# Fitting a minibinder to a Streptomyces ANTAR protein

One aspartate stood out, a negative charge amid the largely nonpolar side chains of a helical face. That face belonged to our target, an ANTAR domain-containing protein from Streptomyces.

Here is the target sequence: MTSDTRCQAEELQNENAQLKETMRTHAVVDQAVGIILALGQLTPEEGRDVLDGVSETTGIKLRHVSELIVDWARTGQLCSDIRTALDHQLTQHAPPAPAGE

We began with this two-helix, 64-residue binder: MSKMERLLEELDEFLRYNMRDAVDILDRFFNSTGISDPERRERVLSYLKYRLSSLKILFRIIIS

In silico complex, binder last:
């Protein structure tokens, strides 16, 4: 009886915590896309594709990549693996630069 | 106050802080990279405001 009630209360607390984490995840992903849009002439859809591409090529979860990009905007620090992946994805979505003559 | 109403207030507060952080983050990024493009800044801020408004609506629907 009491263990069932406590288990149900813990489950409700966990559901609220999961909802809050989902909200935080969406918010930080949106912020990361915003930083990517600041880097270039990208539509929001292209900016999200860049972010997704960085996550896919590095194997780092989307939320964590997003947190790293947002942190980069705050601190100027981004590890070379993420920066290389980001630059690659930006090249794939940006118009080609004029060819070096 | 119900648990539902308290959760909605916490999410609204989070969204307000998130927007304030987003403005600060964007401005720090422009400063550190040397980008001076007020039109781009406004477009990015408009995008972020739109996304936060959409997120607010989504989570109010889920909670209700």
């Amino acid at each position: 009886m009491t263990s069932d009630t406590r288990c149900q209360a813990e489950e409700l607390q966990n559901e609220n915590a999961q909802l809050k984490e989902t909200m935080r995840t969406h918010a930080v992903v949106d912020q990361a896309v915003g930083i990517i849009l600041a880097l270039g002439q990208l539509t929001p859809e292209e900016g999200r594709d860049v972010l997704d591409g960085v996550s896919e090529t590095t194997g780092i979860k989307l939320r964590h990549v997003s947190e790293l990009i947002v942190d980069w905007a705050r601190t100027g620090q981004l590890c070379s693996d993420i920066r290389t992946a980001l630059d690659h994805q930006l090249t794939q979505h940006a118009p080609p630069a004029p060819a070096g003559e | 106050m119900s648990k539902m109403e308290r959760l909605l207030e916490e999410l609204d507060e989070f969204l307000r802080y998130n927007m304030r952080d987003a403005v600060d983050i964007l401005d720090r990024f422009f400063n550190s990279t040397g980008i001076s493009d007020p039109e781009r800044r406004e477009r990015v801020l408009s995008y972020l405001k739109y996304r936060l408004s959409s997120l607010k609506i989504l989570f109010r629907i889920i909670i209700s």

Every structure and binding effect here was computed, not measured, and may be mistaken. Each round's substitutions were made in the incumbent, the best binder so far.

## 1. L11H, L26Y, F59P

Binder L11 rested on target M23, L26 grazed target I35 and A38, and F59 covered target L19, T22 and M23. Predicted affinity fell sharply, and no reliable pose emerged. Proline may have disrupted the second helix, though three simultaneous substitutions left the blame uncertain.

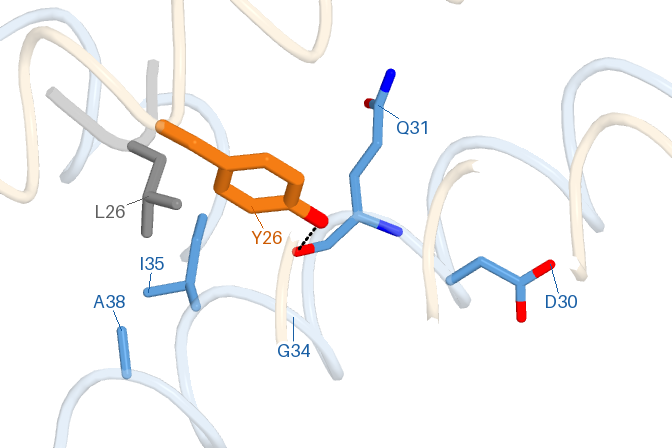
Binder L26Y near target G34, I35 and A38, with the old side chain gray, the new one orange and target residues blue. These views use one predicted model apiece and draw its polar contacts as dashes; the text goes by what most predictions agree on, which may be fewer bonds.

## 2. F29L, Y47R, F59L

Binder F29 nestled among target I35, A38, L39, W72 and A73, and Y47 lay against target V33, L37 and P44. With these and F59 replaced, modelled binding deteriorated badly, and the complex could not be placed with confidence. Losing three aromatic rings probably stripped away too much nonpolar packing.

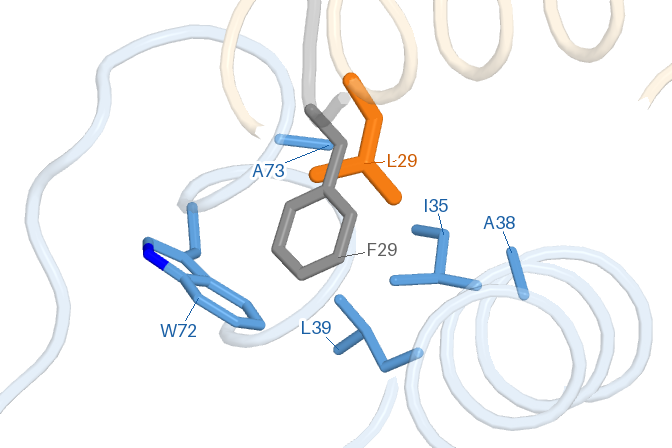
Binder F29L among target I35, A38, L39, W72 and A73.

## 3. L7S, L26Y, F59Y

Binder L7 leaned on target K20, while L26 and F59 held their original contacts. The predicted outcome was a large loss of binding, with no trustworthy pose. Each substitution added a hydroxyl, which may have been costly to bury.

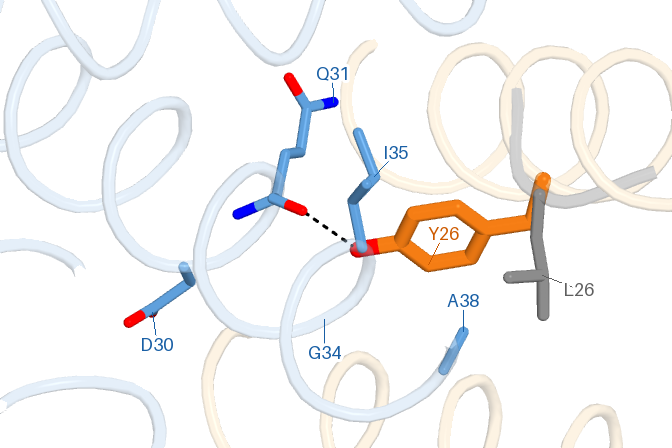
Binder L26Y beside target D30, Q31, G34, I35 and A38.

## 4. L15I, I25M, R51L

Binder L15 touched target M23, I25 met target I35, V70 and R74, and R51 formed a salt bridge with our aspartate, target D30. The variant trailed the incumbent by far in predicted binding, and its placement was uncertain. Leucine could not pair with the aspartate's charge, one plausible cause.

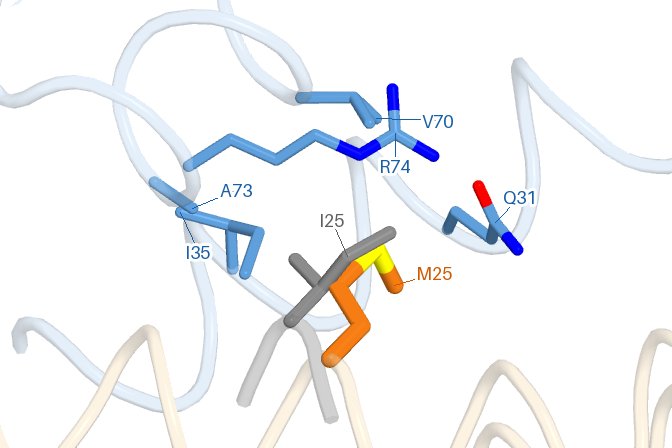
Binder I25M near target I35, V70 and R74, with the variant laid onto the earlier pose.

## 5. F14M, N18A, F29Y

Binder F14 spanned target M23, R24 and A27, N18 made a backbone hydrogen bond with target Q31, and F29 filled its nonpolar hollow. Computed affinity was reduced. A18 kept the bond, but M14 lost target A27, and Y29 held only target A38 and L39. Binder R28 and L48 found new contacts while A22 and F30 lost theirs, suggesting a shifted, poorer fit.

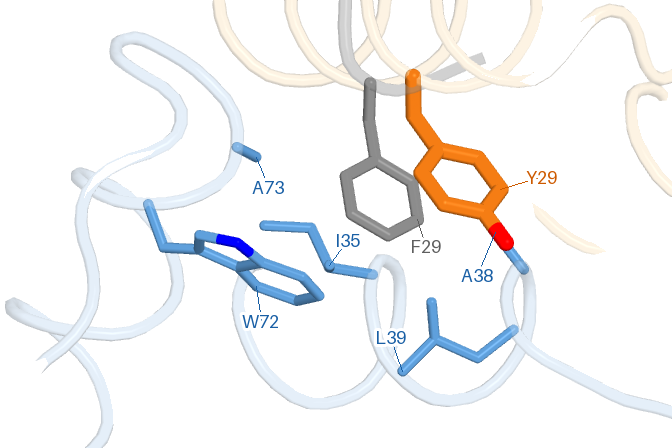
Binder F29Y with target I35, A38, L39, W72 and A73.

## 6. E10I, I35N, R51K

Binder E10 paired with target K20, and R51 with target D30, while the binder's own I35, in its loop, brushed target A38. Predicted binding deteriorated steeply, leaving no dependable pose. Isoleucine removed one charge pair, and lysine, though positive, may have lacked arginine's reach and hydrogen-bonding geometry for the other.

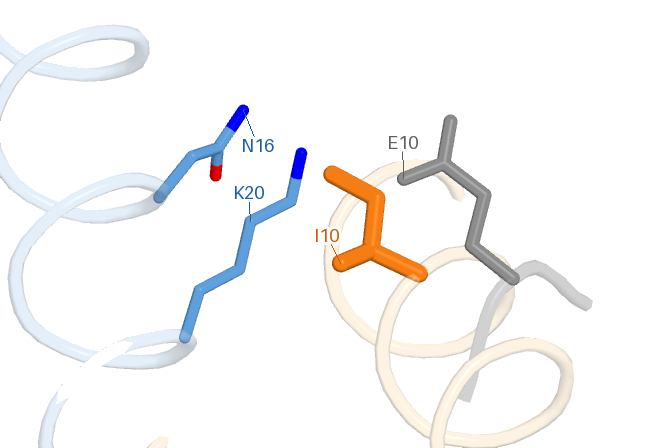
Binder E10I near target N16 and K20.

## 7. K3E, R28N, L55P

Binder K3 had no lasting contact, R28 skimmed target A73 and R74, and L55 sat against target M23, H26 and A27. The computed result was a heavy loss of binding. E3 stayed clear and N28 grazed only target A73. P55 lost its hold, and binder F59 let go of target T22 and M23, as though proline had distorted that end of the helix.

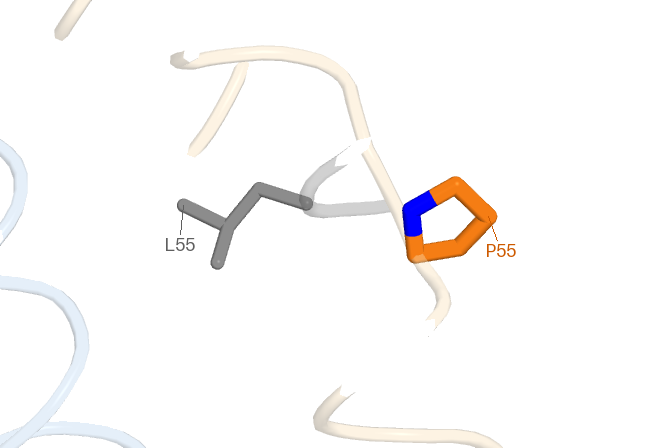
Binder L55P, with the old binder laid onto the new pose and no target residue close enough to draw.

## 8. E10S, L26Y, R40I

Besides E10's salt bridge and L26's light touch, this round involved binder R40, which lay on target A38 and hydrogen-bonded to its backbone. Predicted binding fell far behind the incumbent's, without a credible pose. Two polar links were presumably gone, and tyrosine at 26, now in its third failing variant, may have been too bulky.

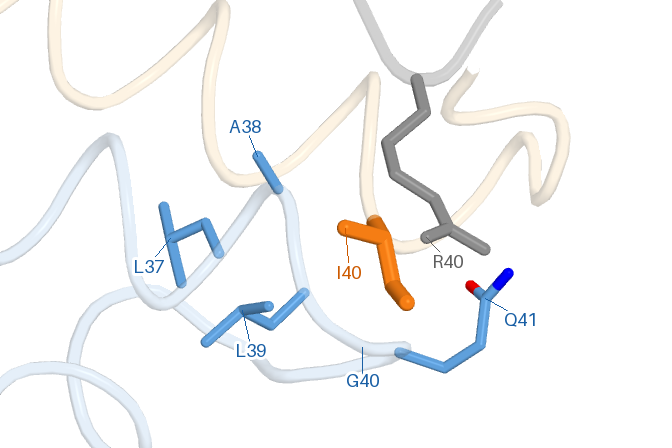
Binder R40I near target L37, A38 and G40, with the variant laid onto the earlier pose.

## 9. D21V, R51T, I62V

Binder D21 and R51 made salt bridges with target R74 and D30, respectively, and I62 just reached target L19. Expected affinity dropped greatly, and no pose was convincing. Neutral replacements could make neither bridge, and their branching near the backbone may have weakened the helices.

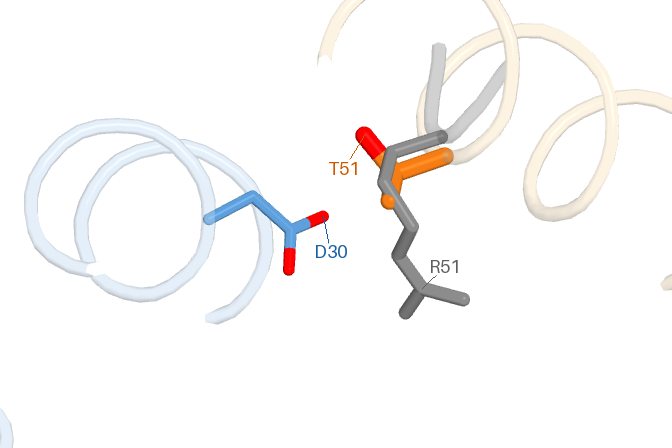
Binder R51T beside target D30.

## 10. L15M, V44Q, I63V

Binder L15 contacted target M23, V44 fitted against target G34, L37 and A38, and I63 touched target L19. Modelled binding deteriorated severely, and the docking became uncertain. Glycine and alanine allow a helix to approach closely, so the longer, polar glutamine was a likely misfit.

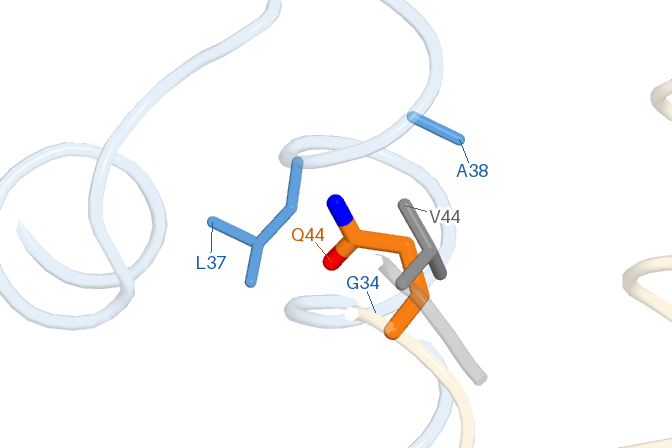
Binder V44Q facing target G34, L37 and A38.

## 11. R28V, R51H, F59V

Binder R28 sat at the rim by target A73 and R74, R51 held target D30, and F59 covered the patch around target L19. The predicted outcome was a major loss of binding, with the pose unresolved. Histidine, short and mostly neutral, was probably a poor partner for aspartate, and valine offered less surface than phenylalanine.

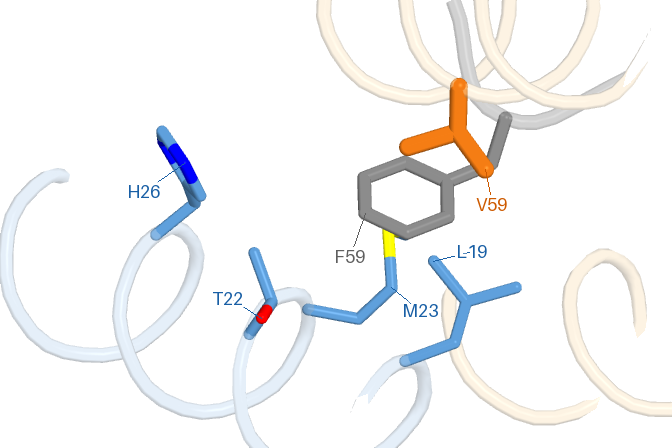
Binder F59V near target L19, T22, M23 and H26.

## 12. L11M, A22Q, F29L

Binder L11 touched target M23, A22 touched target Q31, and F29 occupied the hollow beside target W72. This variant trailed the incumbent in computed binding. M11 and Q22 kept their partners, but L29 lost target A38 and W72, perhaps underfilling the hollow. Binder N18 also lost its bond to target Q31, and F59 slipped off target T22.

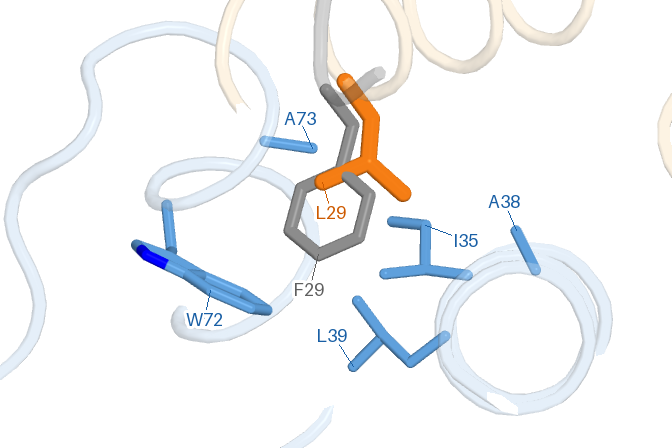
Binder F29L against target I35, A38, L39, W72 and A73.

## 13. F14A, I25S, R51H

Binder F14 lay over target M23, R24 and A27, I25 met target I35, V70 and R74, and R51 paired with target D30. Predicted affinity was greatly reduced, and no firm pose remained. Shrinking two nonpolar side chains likely left gaps, on top of any damage to the salt bridge.

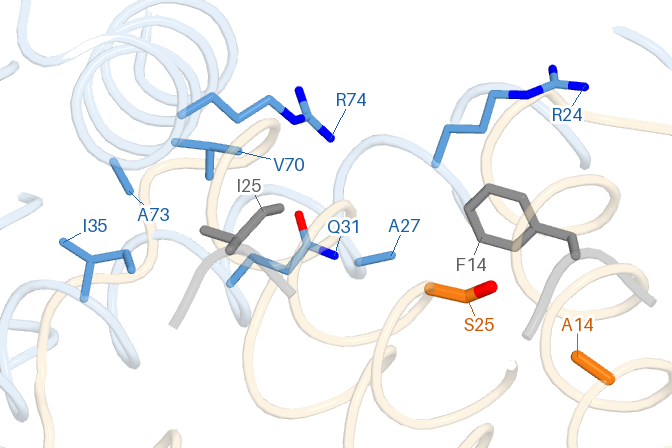
Binder I25S and F14A near target R24, A27, I35 and V70, with the variant laid onto the earlier pose.

## 14. Y17E, T33Q, Y47F

Binder Y17 and T33 had no persistent contacts, while Y47 lay on target V33, L37 and P44. Predicted binding improved, and all three substitutions were carried forward. F47 kept those partners and added target G34, Q33 grazed target L39 and W72, and E17 stayed free. Binder N18 lost its backbone bond to target Q31, and I25 left target I35. Shedding the hydroxyl may have let the ring settle closer, though that substitution was never tested alone.

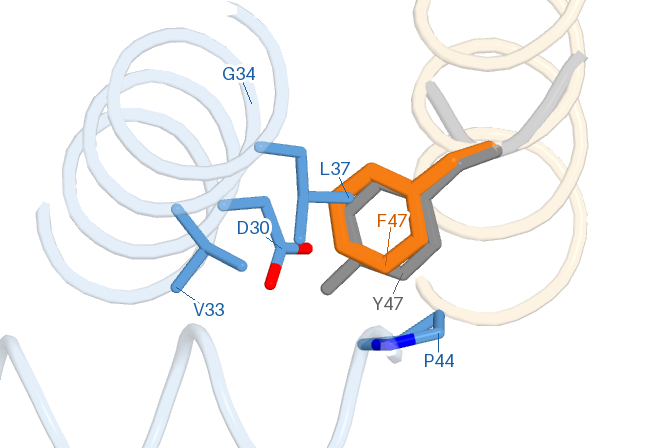
Binder Y47F against target V33, G34, L37 and P44.

## 15. K3I, L7M, R43Y

In the new incumbent, binder K3 made no steady contact, L7 rested on target N16, and R43 hydrogen-bonded to the backbone of target L42. The computed outcome was a gain in binding, so this variant took over. I3 reached target L12, and M7 only brushed target N16 and L19. Y43 kept the backbone bond while also lying against target L37. Extra nonpolar contact at both ends of the site plausibly helped.

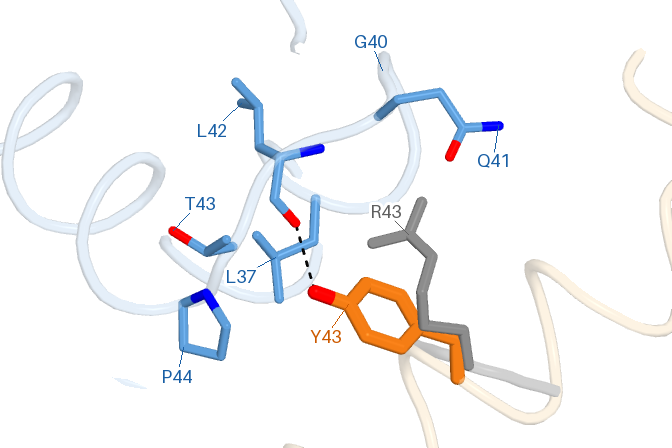
Binder R43Y beside target L37, L42 and P44.

## 16. I35A, R40M, R51H

Binder I35 grazed target A38, R40 touched target A38 and G40 while bonding to the former's backbone, and R51 held target D30. In predicted binding, the variant lagged far behind the incumbent and had no reliable pose. Methionine could not donate that hydrogen bond, and histidine again probably failed to replace the salt bridge.

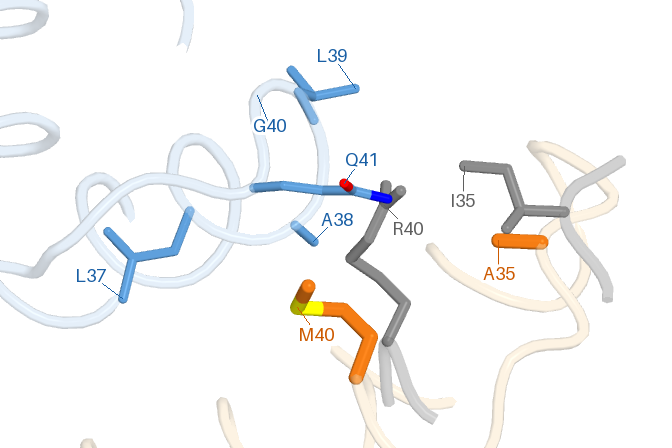
Binder R40M and I35A near target L37, A38 and G40.

## What this target wanted

The best design came from round 15, carrying K3I, L7M, Y17E, T33Q, R43Y and Y47F: MSIMERMLEELDEFLRENMRDAVDILDRFFNSQGISDPERREYVLSFLKYRLSSLKILFRIIIS

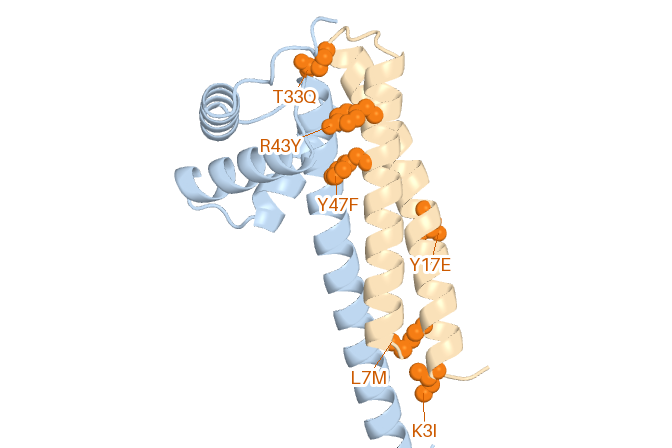
The final complex, with the target pale blue, the binder pale orange and side chains that differ from the start as orange spheres.

The predictions favored a long nonpolar interface, although grouped substitutions made each position's role an inference. Binder phenylalanines carried much of it: F14 over target M23 and A27, F29 in the hollow by target W72, F47 on target V33 and L37, and F59 by target L19. Compact V44 suited target G34 and A38, aliphatic L11, I25 and L55 filled in, and I3 and Y43 extended the edges.

They also favored arginine at binder 51 for target D30, arginine at 40 for the backbone of target A38, and glutamate at 10 for target K20. Every variant that replaced one of these fared far worse. The choices to avoid were proline in the second helix, tyrosine at 26, and smaller or more polar side chains at the main packing positions.